A tyrosine near the C-terminus marks this site on the RNA 2',3'-cyclic phosphodiesterase from Clostridia. It sits on a strand lined with leucines and a proline, beside a short helix. The starting design, a 75-residue minibinder, lays four strands across this surface.

Target sequence: MRLFIGIKTGCEDYLAELQRRLSELGRGRLTERDNLHITLKFLGEVPPHRVKEICGAMAGVSGRPMSLKCLGVHVFNSKGIISCGVGGDTAALRALAAKLEAALETIGFPKENRPFRAHITLARDFRPNPGADVESIPFSGKAFSVKEMILFESAHVGGRLAYLPLYTQQLR

Starting binder: MDRIINLPGFQLRTRTVTDSDGNTYVLRALRLDDGEPFYTAVLVNRDPGRSRRPSRDARRQARQFYREAEREFRQ

Structure prediction before any mutation:
Amino acid sequence: MRLFIGIKTGCEDYLAELQRRLSELGRGRLTERDNLHITLKFLGEVPPHRVKEICGAMAGVSGRPMSLKCLGVHVFNSKGIISCGVGGDTAALRALAAKLEAALETIGFPKENRPFRAHITLARDFRPNPGADVESIPFSGKAFSVKEMILFESAHVGGRLAYLPLYTQQLR
Amino acid sequence: MDRIINLPGFQLRTRTVTDSDGNTYVLRALRLDDGEPFYTAVLVNRDPGRSRRPSRDARRQARQFYREAEREFRQ
Repeated sequence: MRLFIGIKTGCEDYLAELQRRLSELGRGRLTERDNLHITLKFLGEVPPHRVKEICGAMAGVSGRPMSLKCLGVHVFNSKGIISCGVGGDTAALRALAAKLEAALETIGFPKENRPFRAHITLARDFRPNPGADVESIPFSGKAFSVKEMILFESAHVGGRLAYLPLYTQQLR
Repeated sequence: MDRIINLPGFQLRTRTVTDSDGNTYVLRALRLDDGEPFYTAVLVNRDPGRSRRPSRDARRQARQFYREAEREFRQ
């Protein structure tokens, strides 16, 4: 099972408007509305018998509900990843991600080499039109609450990439 | 992607359904140990602009699946 742990924002209308404006400035593969999320930890290919211990690690992570904010459009990397930035209580989000990573390391999931960088992928393989500046797209921001983290399976259903909830851990 | 997993302390049921409006859903039921089952439904909507509210038929099929999974978990 291909697994990751993430957060749903509920800001899909706000994010879709950013994606619409982005599409005026270039071409790329837009993240499907239902797939918009923040990734906390990628787990890769996981045998089904390990799922229970992952859920146990998630249940052991202490963290409070937090208020975050969807921001504007950013070039995330040179490989054509365009993201929405994340604001609000980002210190609490970084702390949650660090605790989760530490708990999963104790059961054999390696830490990431790079620091946690909260983002919402809007597009992949994005190629801007000549002279376009995606980071100049106007935005108002959209606040959202985080009360849970979700263990997702990444799978194709009818030729479409889907992120299927497997387990939900409430924040305390 | 219909799936049945029965392992010590981990039971999973997955079913793909299509409702009368042509919307496709992935339904899941998970039970860890002897705890309460966790139920989900994910819409895989292929048509832009279609309503995202689940139809009556989709809710009926989900409820039927959850009852079936509940019976299977308690056996």

All structures and outcomes here are computed, with a prediction model's rating of the interface, not an experiment, deciding each comparison. Each trial alters the template, the best design so far, which stays in place unless outscored. Substitutions are always in the binder, and the residues they contact are the target's.

What happens with D33S, V42Q and L43F? Loop residue D33 forms a salt bridge with K52, while on the fourth strand V42 rests on L164 and P165 and L43 grazes D34. Computed binding goes down. S33 keeps a hydrogen bond to K52, and the other two retain their contacts. Losing the charge pair may matter, as may putting a long polar side chain on a nonpolar patch.

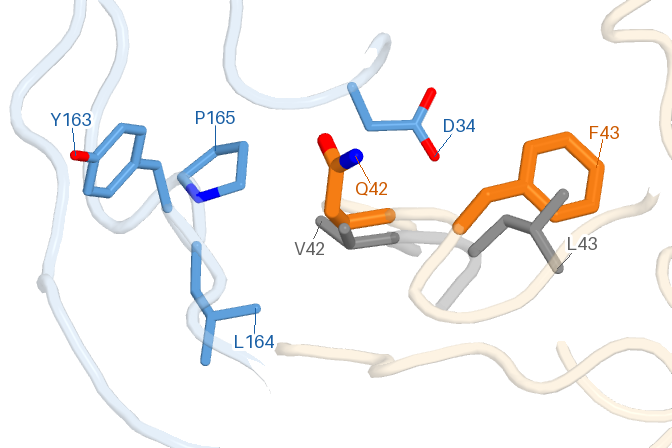
V42Q and L43F near the target's D34, L164 and P165, with old side chains gray, new ones orange and target residues blue. Here and below, any dashes link polar atoms that lie close in one sampled model; a bond that most other predictions lack is treated as absent in the text.

How does L30K fare, replacing a third-strand leucine that lies against Y167? It scores far below the template. The model no longer places the binder with confidence, probably because a charged lysine is a poor cover for the tyrosine ring.

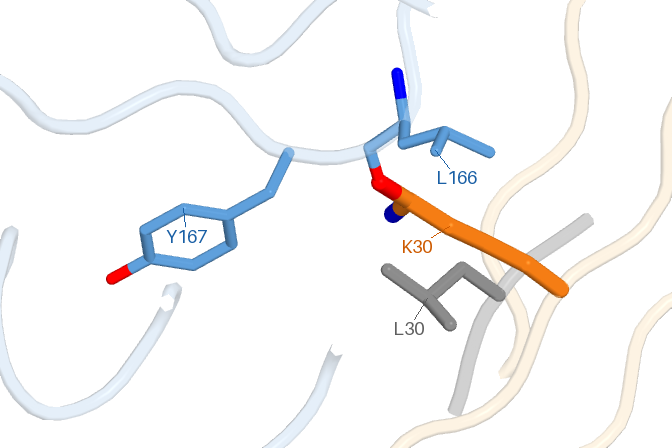
L30K beside the target's L166 and Y167.

What about R3N, P8N and R46Y? On the first strand R3 pairs with E153, while in the loops P8 brushes K52 and R46 makes a backbone hydrogen bond to R160. This design is less likely to bind, by the model. N8 gains a backbone hydrogen bond to K52, but N3 has no steady partner and Y46 only skims D34 and R160. The lost salt bridge is one plausible cause.

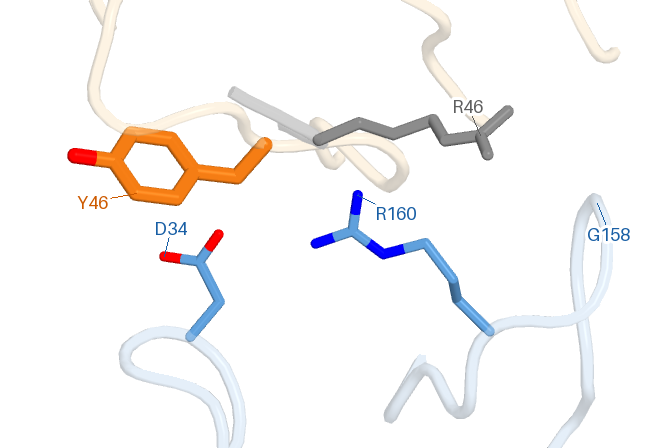
R46Y with the target's D34, G158 and R160.

What do T16I, T40F and R52K do? The strand residues T16 and T40 lightly touch V157 and P165, respectively, and loop residue R52 bridges to D34 while lying against the like-charged R33. Computed binding is about unchanged. F40 settles on P165 and L166, but the binder's K52 loses hold, its F38 leaves L166 and T168, and its R28 stops packing on E153. Gains and losses may cancel.

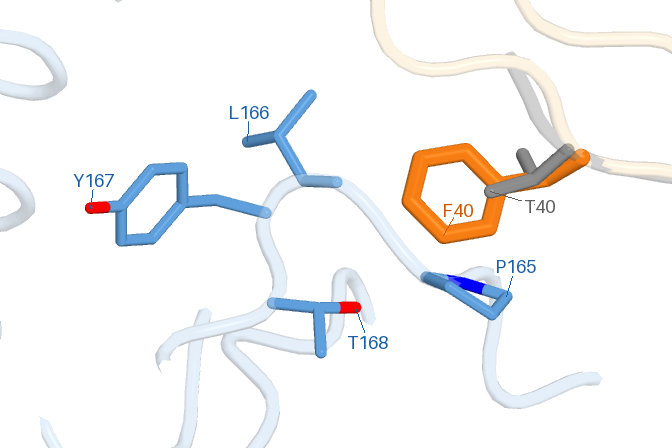
T40F with the target's P165, L166, Y167 and T168.

Where do G35R and V42T lead? G35, in a loop, has no steady contact, and V42 sits on L164 and P165. The pair scores above the template and is carried forward. R35 just reaches Y167, and T42 keeps the valine's contacts. Threonine offers the same branched shape with a hydroxyl, which may suit a partly exposed spot, though neither substitution can be credited alone.

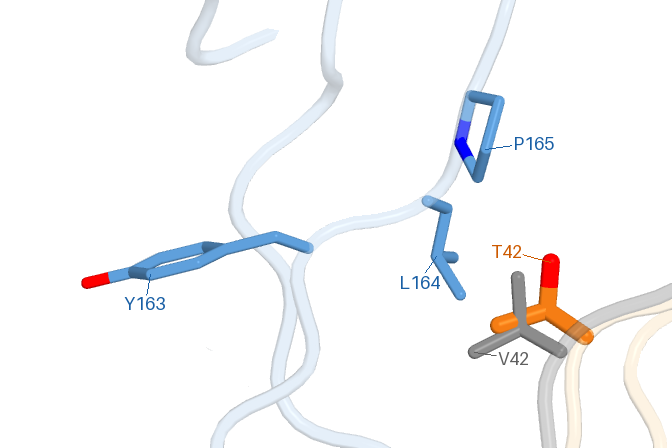
V42T against the target's Y163, L164 and P165.

What follows from G9E and L32F? Loop residue G9 is barely in reach of K52, and third-strand L32 nestles among K52, C55 and Y167. Computed binding goes down. E9 leans on K52, while F32 contacts V51, K52 and C55 but not Y167. The binder's L30 and F38 also leave that tyrosine, suggesting that the larger ring disturbs the cluster.

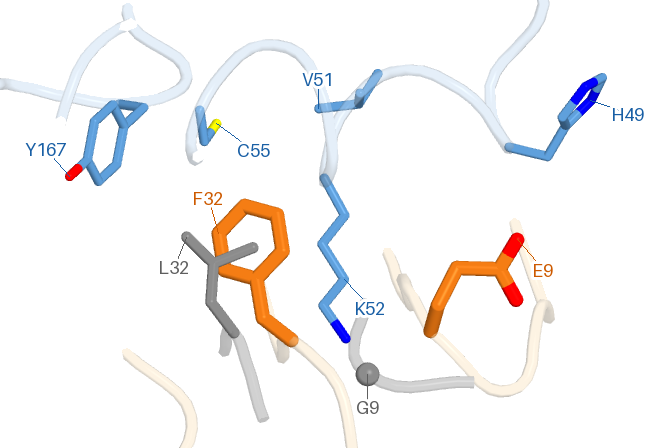
L32F and G9E near the target's V51, K52, C55 and Y167.

How about R35Y and R46D, at loop arginines that now graze Y167 and R160, respectively? By the model, the result is less likely to bind. Y35 finds no lasting contact, and D46 lies near D34, where two negative charges may repel.

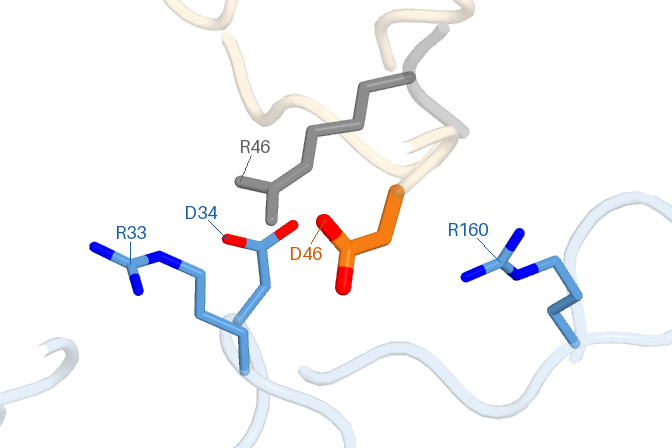
R46D near the target's R33, D34 and R160, with the old binder laid onto the new pose.

What comes of L7D, R28T and R35Q? First-strand L7 covers P48 and H49, and R35 brushes Y167. Third-strand R28 packs on E153 and L164, with a salt bridge to the first and a hydrogen bond to the backbone of the second. The variant scores level with the template and is not kept. D7 and Q35 make little or no contact, but T28 and the binder's T40 both hydrogen-bond to the backbone of P165, perhaps making up the loss.

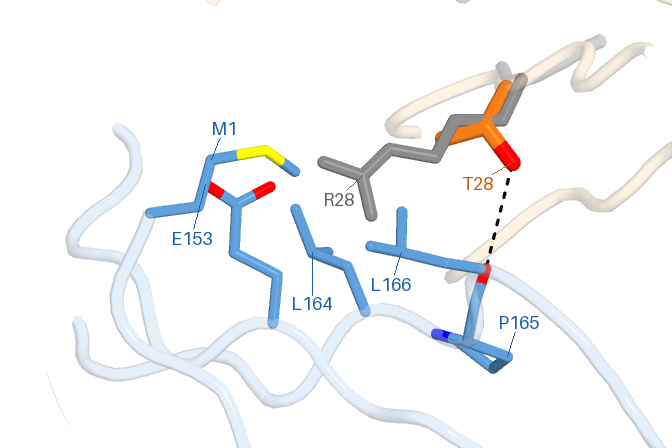
R28T with the target's E153, L164, P165 and L166.

What is the effect of R35W, F38I and T40L? R35 grazes Y167, fourth-strand F38 packs against it, and T40 just meets P165. Computed binding drops sharply. W35 lands on K52, C55 and Y167, I38 stays on Y167, and L40 covers P165 and L166. However, the binder's L30 and L32 both lose Y167, so the new bulk may displace better-fitting contacts.

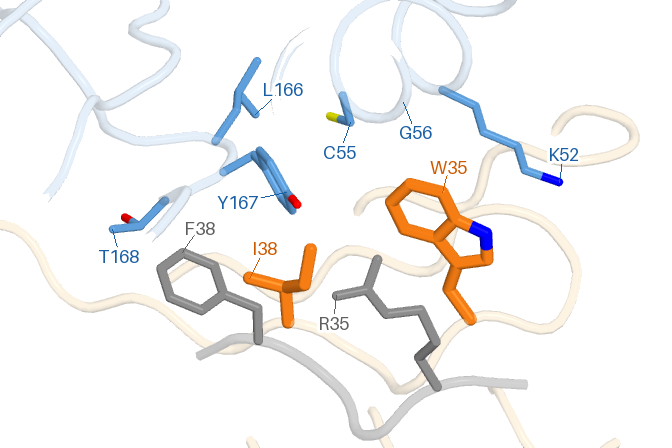
F38I and R35W around the target's K52, C55 and Y167.

And L7V, F38Y and T42Q? L7 lies on P48 and H49, F38 on Y167, and T42 on L164 and P165. The design is much less likely to bind, by the model. V7 loses P48, Q42 loses P165, and Y38 shifts to L166 and a hydrogen bond with T168. With the binder's L30 also off Y167, weakened nonpolar packing is a likely cause.

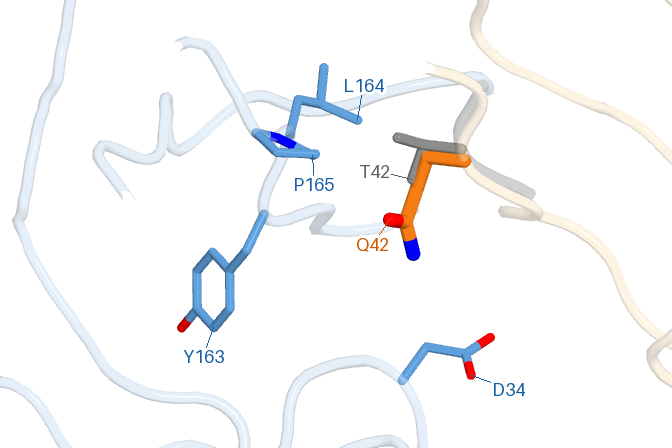
T42Q near the target's Y163, L164 and P165.

What does V44P do to a fourth-strand position resting on V157 and A162? It scores far below the template. P44 keeps both contacts, and the binder's D47 even gains a salt bridge to R160. The likelier trouble is the backbone, since proline lacks an amide hydrogen and fits poorly in a strand.

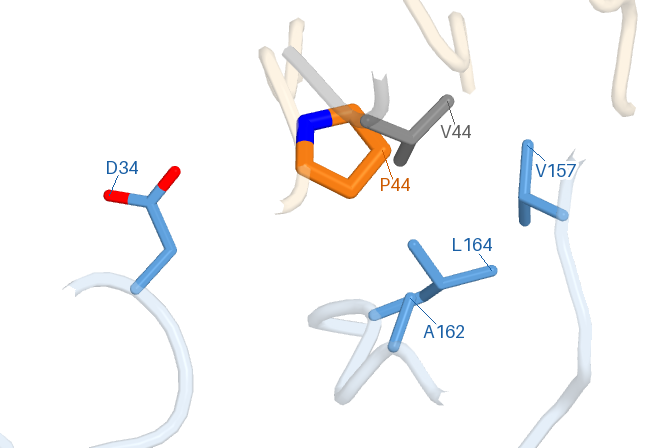
V44P beside the target's V157 and A162.

How do R3D and G9D compare, given that R3 pairs with E153 and G9 hardly reaches K52? Computed binding goes down. D9 forms a salt bridge with K52, but D3 has no partner and the binder's M1 slips off A155 and L164. The new charge pair apparently cannot offset the loosened N-terminus.

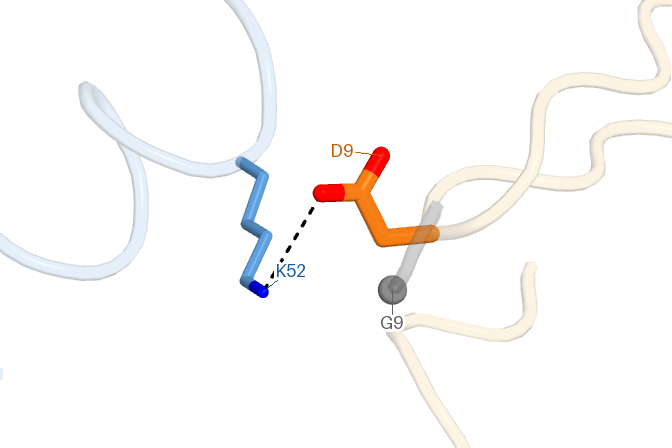
G9D beside the target's K52.

What happens with D47A in a loop and Y66F and E68Q in the binder's helix, where none of the old residues steadily touches the target? This design is more likely to bind, by the model, and becomes the template. The new side chains make no steady contact either, although the binder's N45 now packs on R160. Any benefit is presumably indirect, and the contacts do not reveal its source.

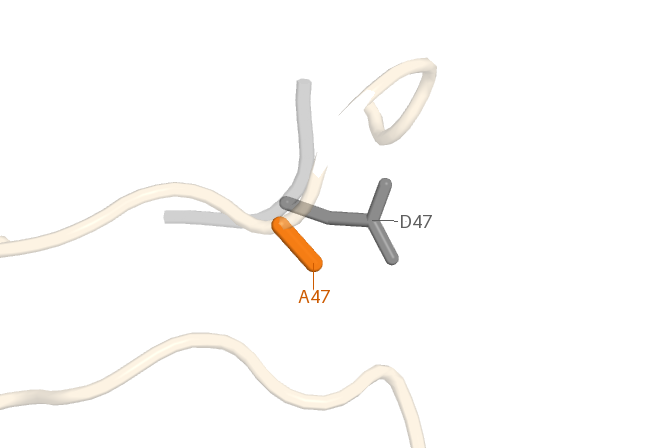
D47A, with no target residue close enough to be drawn.

What about R3H alone, at the arginine paired with E153? The variant scores below the template. H3 makes no steady contact, and the binder's R28 loses its hydrogen bond to the backbone of L164. Histidine, shorter and mostly neutral, probably cannot sustain the salt bridge, which fits the results with asparagine and aspartate here.

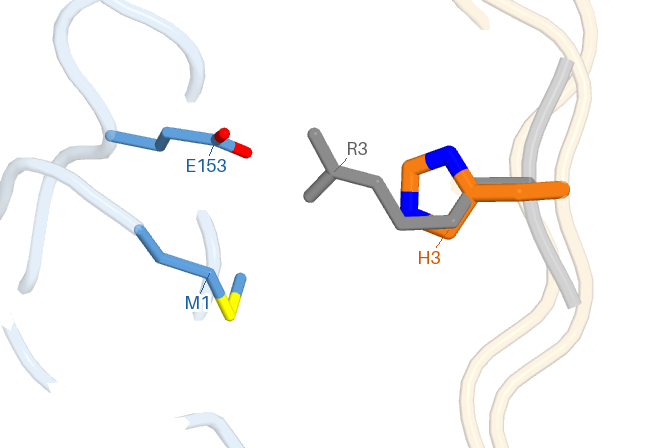
R3H near the target's M1 and E153.

Where do R28K, L32E and L43V take the design? R28 engages E153 and L164, L32 sits among K52, C55 and Y167, and L43 skims D34. Computed binding falls steeply, and the predicted pose becomes unreliable. A charge in the nonpolar cluster at Y167 is a reasonable suspect, echoing L30K, but L32E is not tested alone.

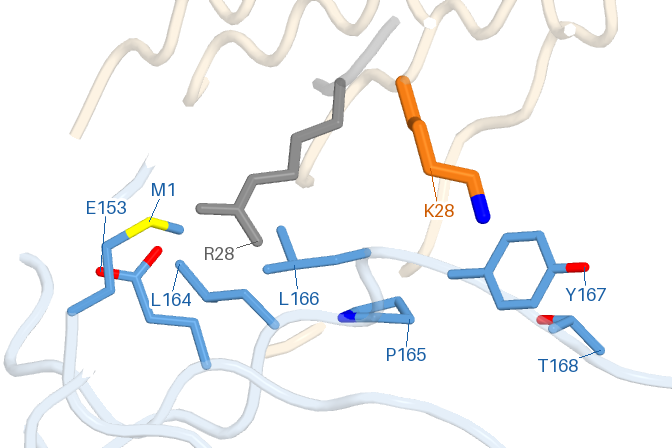
R28K with the target's E153, L164, P165 and L166.

How do L7D, T14S and T42R fare? L7 covers P48 and H49, second-strand T14 has no steady partner, and T42 rests on L164 and P165. Together they score far below the template. D7 holds H49 but loses P48, and S14 stays uninvolved. R42 gives up P165, hydrogen-bonds to the backbones of D34 and Y163, and approaches the like-charged K8. Since L7D also appears in a neutral trial, the long, charged R42 is the stronger suspect.

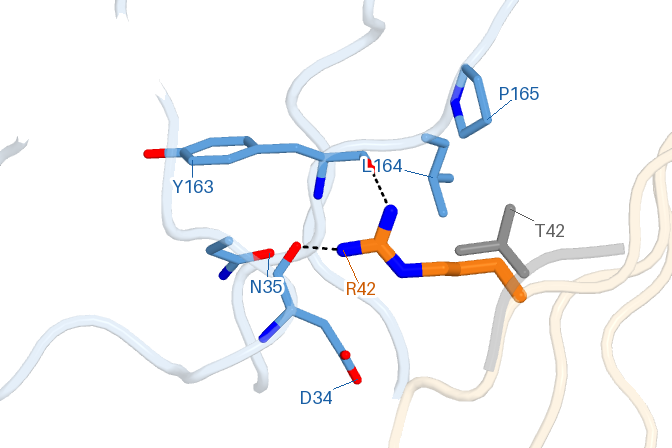
T42R among the target's D34, Y163, L164 and P165.

What do M1Q, G9A and F10M bring? The binder's M1 packs on A155, V157 and L164, G9 brushes K52, and second-strand F10 lies on P48 and V51. By the model, binding becomes less likely. A9 contacts K52 and M10 keeps both partners, but Q1 lets go entirely. Losing that nonpolar anchor may be the cost, as may trading a rigid ring for a flexible chain.

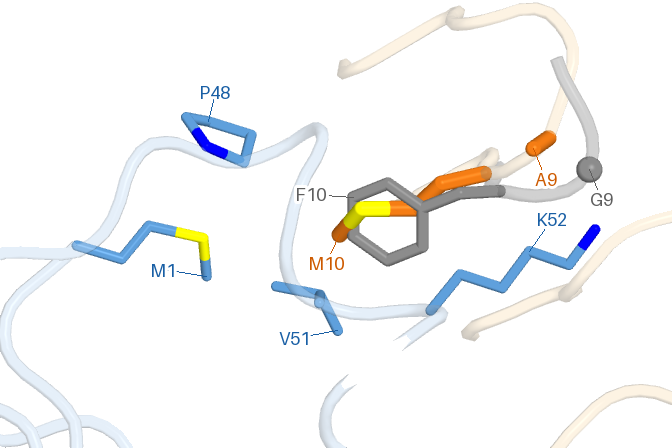
F10M and G9A near the target's P48, V51 and K52.

What does R28T do alone, replacing the arginine that packs on and bonds to E153 and L164? Computed binding goes up, and the substitution is kept. T28 only grazes P165 and L166, but the binder's T40 gains a hydrogen bond to the backbone of P165, as in the earlier trial containing R28T. A short, strand-favoring threonine may let the sheet settle against the target, while the binder's R3 still pairs with E153.

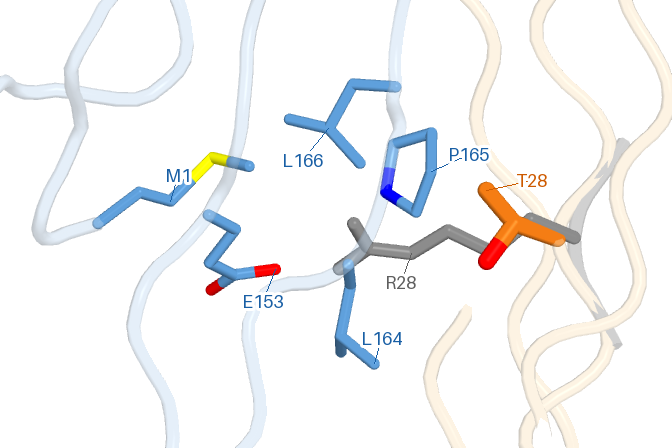
R28T beside the target's E153, L164, P165 and L166.

This design is the overall best, carrying R28T, G35R, V42T, D47A, Y66F and E68Q. It scores far above the start, with a confidently predicted interface.

Final binder: MDRIINLPGFQLRTRTVTDSDGNTYVLTALRLDDREPFYTATLVNRAPGRSRRPSRDARRQARQFFRQAEREFRQ

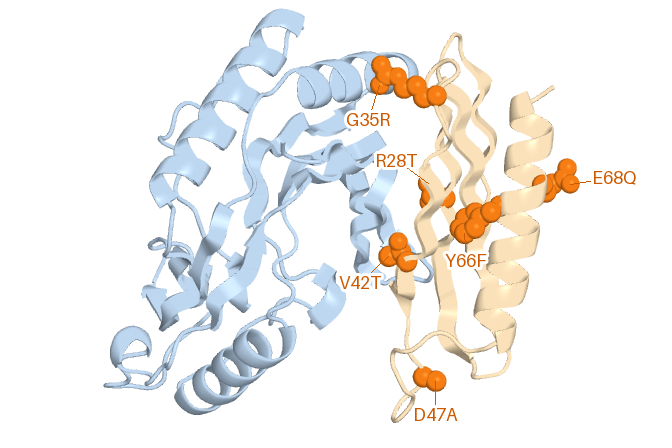
The final complex, with the target pale blue, the binder pale orange and side chains that differ from the start as orange spheres.

The predictions favor nonpolar cover for the target's Y167, supplied by the binder's L30, L32 and F38. They also favor keeping the binder's L7 and F10 at the target's P48, and its M1 on A155 and L164. Along the target's strands, compact branched side chains suit binder positions 28, 40, 42 and 44, with T40 bonding to the backbone of P165. Among the charge pairs, the binder's R3 with the target's E153 has the clearest support, while its D33 and R52 remain paired with the target's K52 and D34.

The model disfavors lysine at binder position 30 and proline at 44. Less certainly, since these come in combinations, it disfavors charge or extra bulk at 32 and long polar side chains at 42. Added contacts tend not to raise predicted binding when they pull the binder off Y167.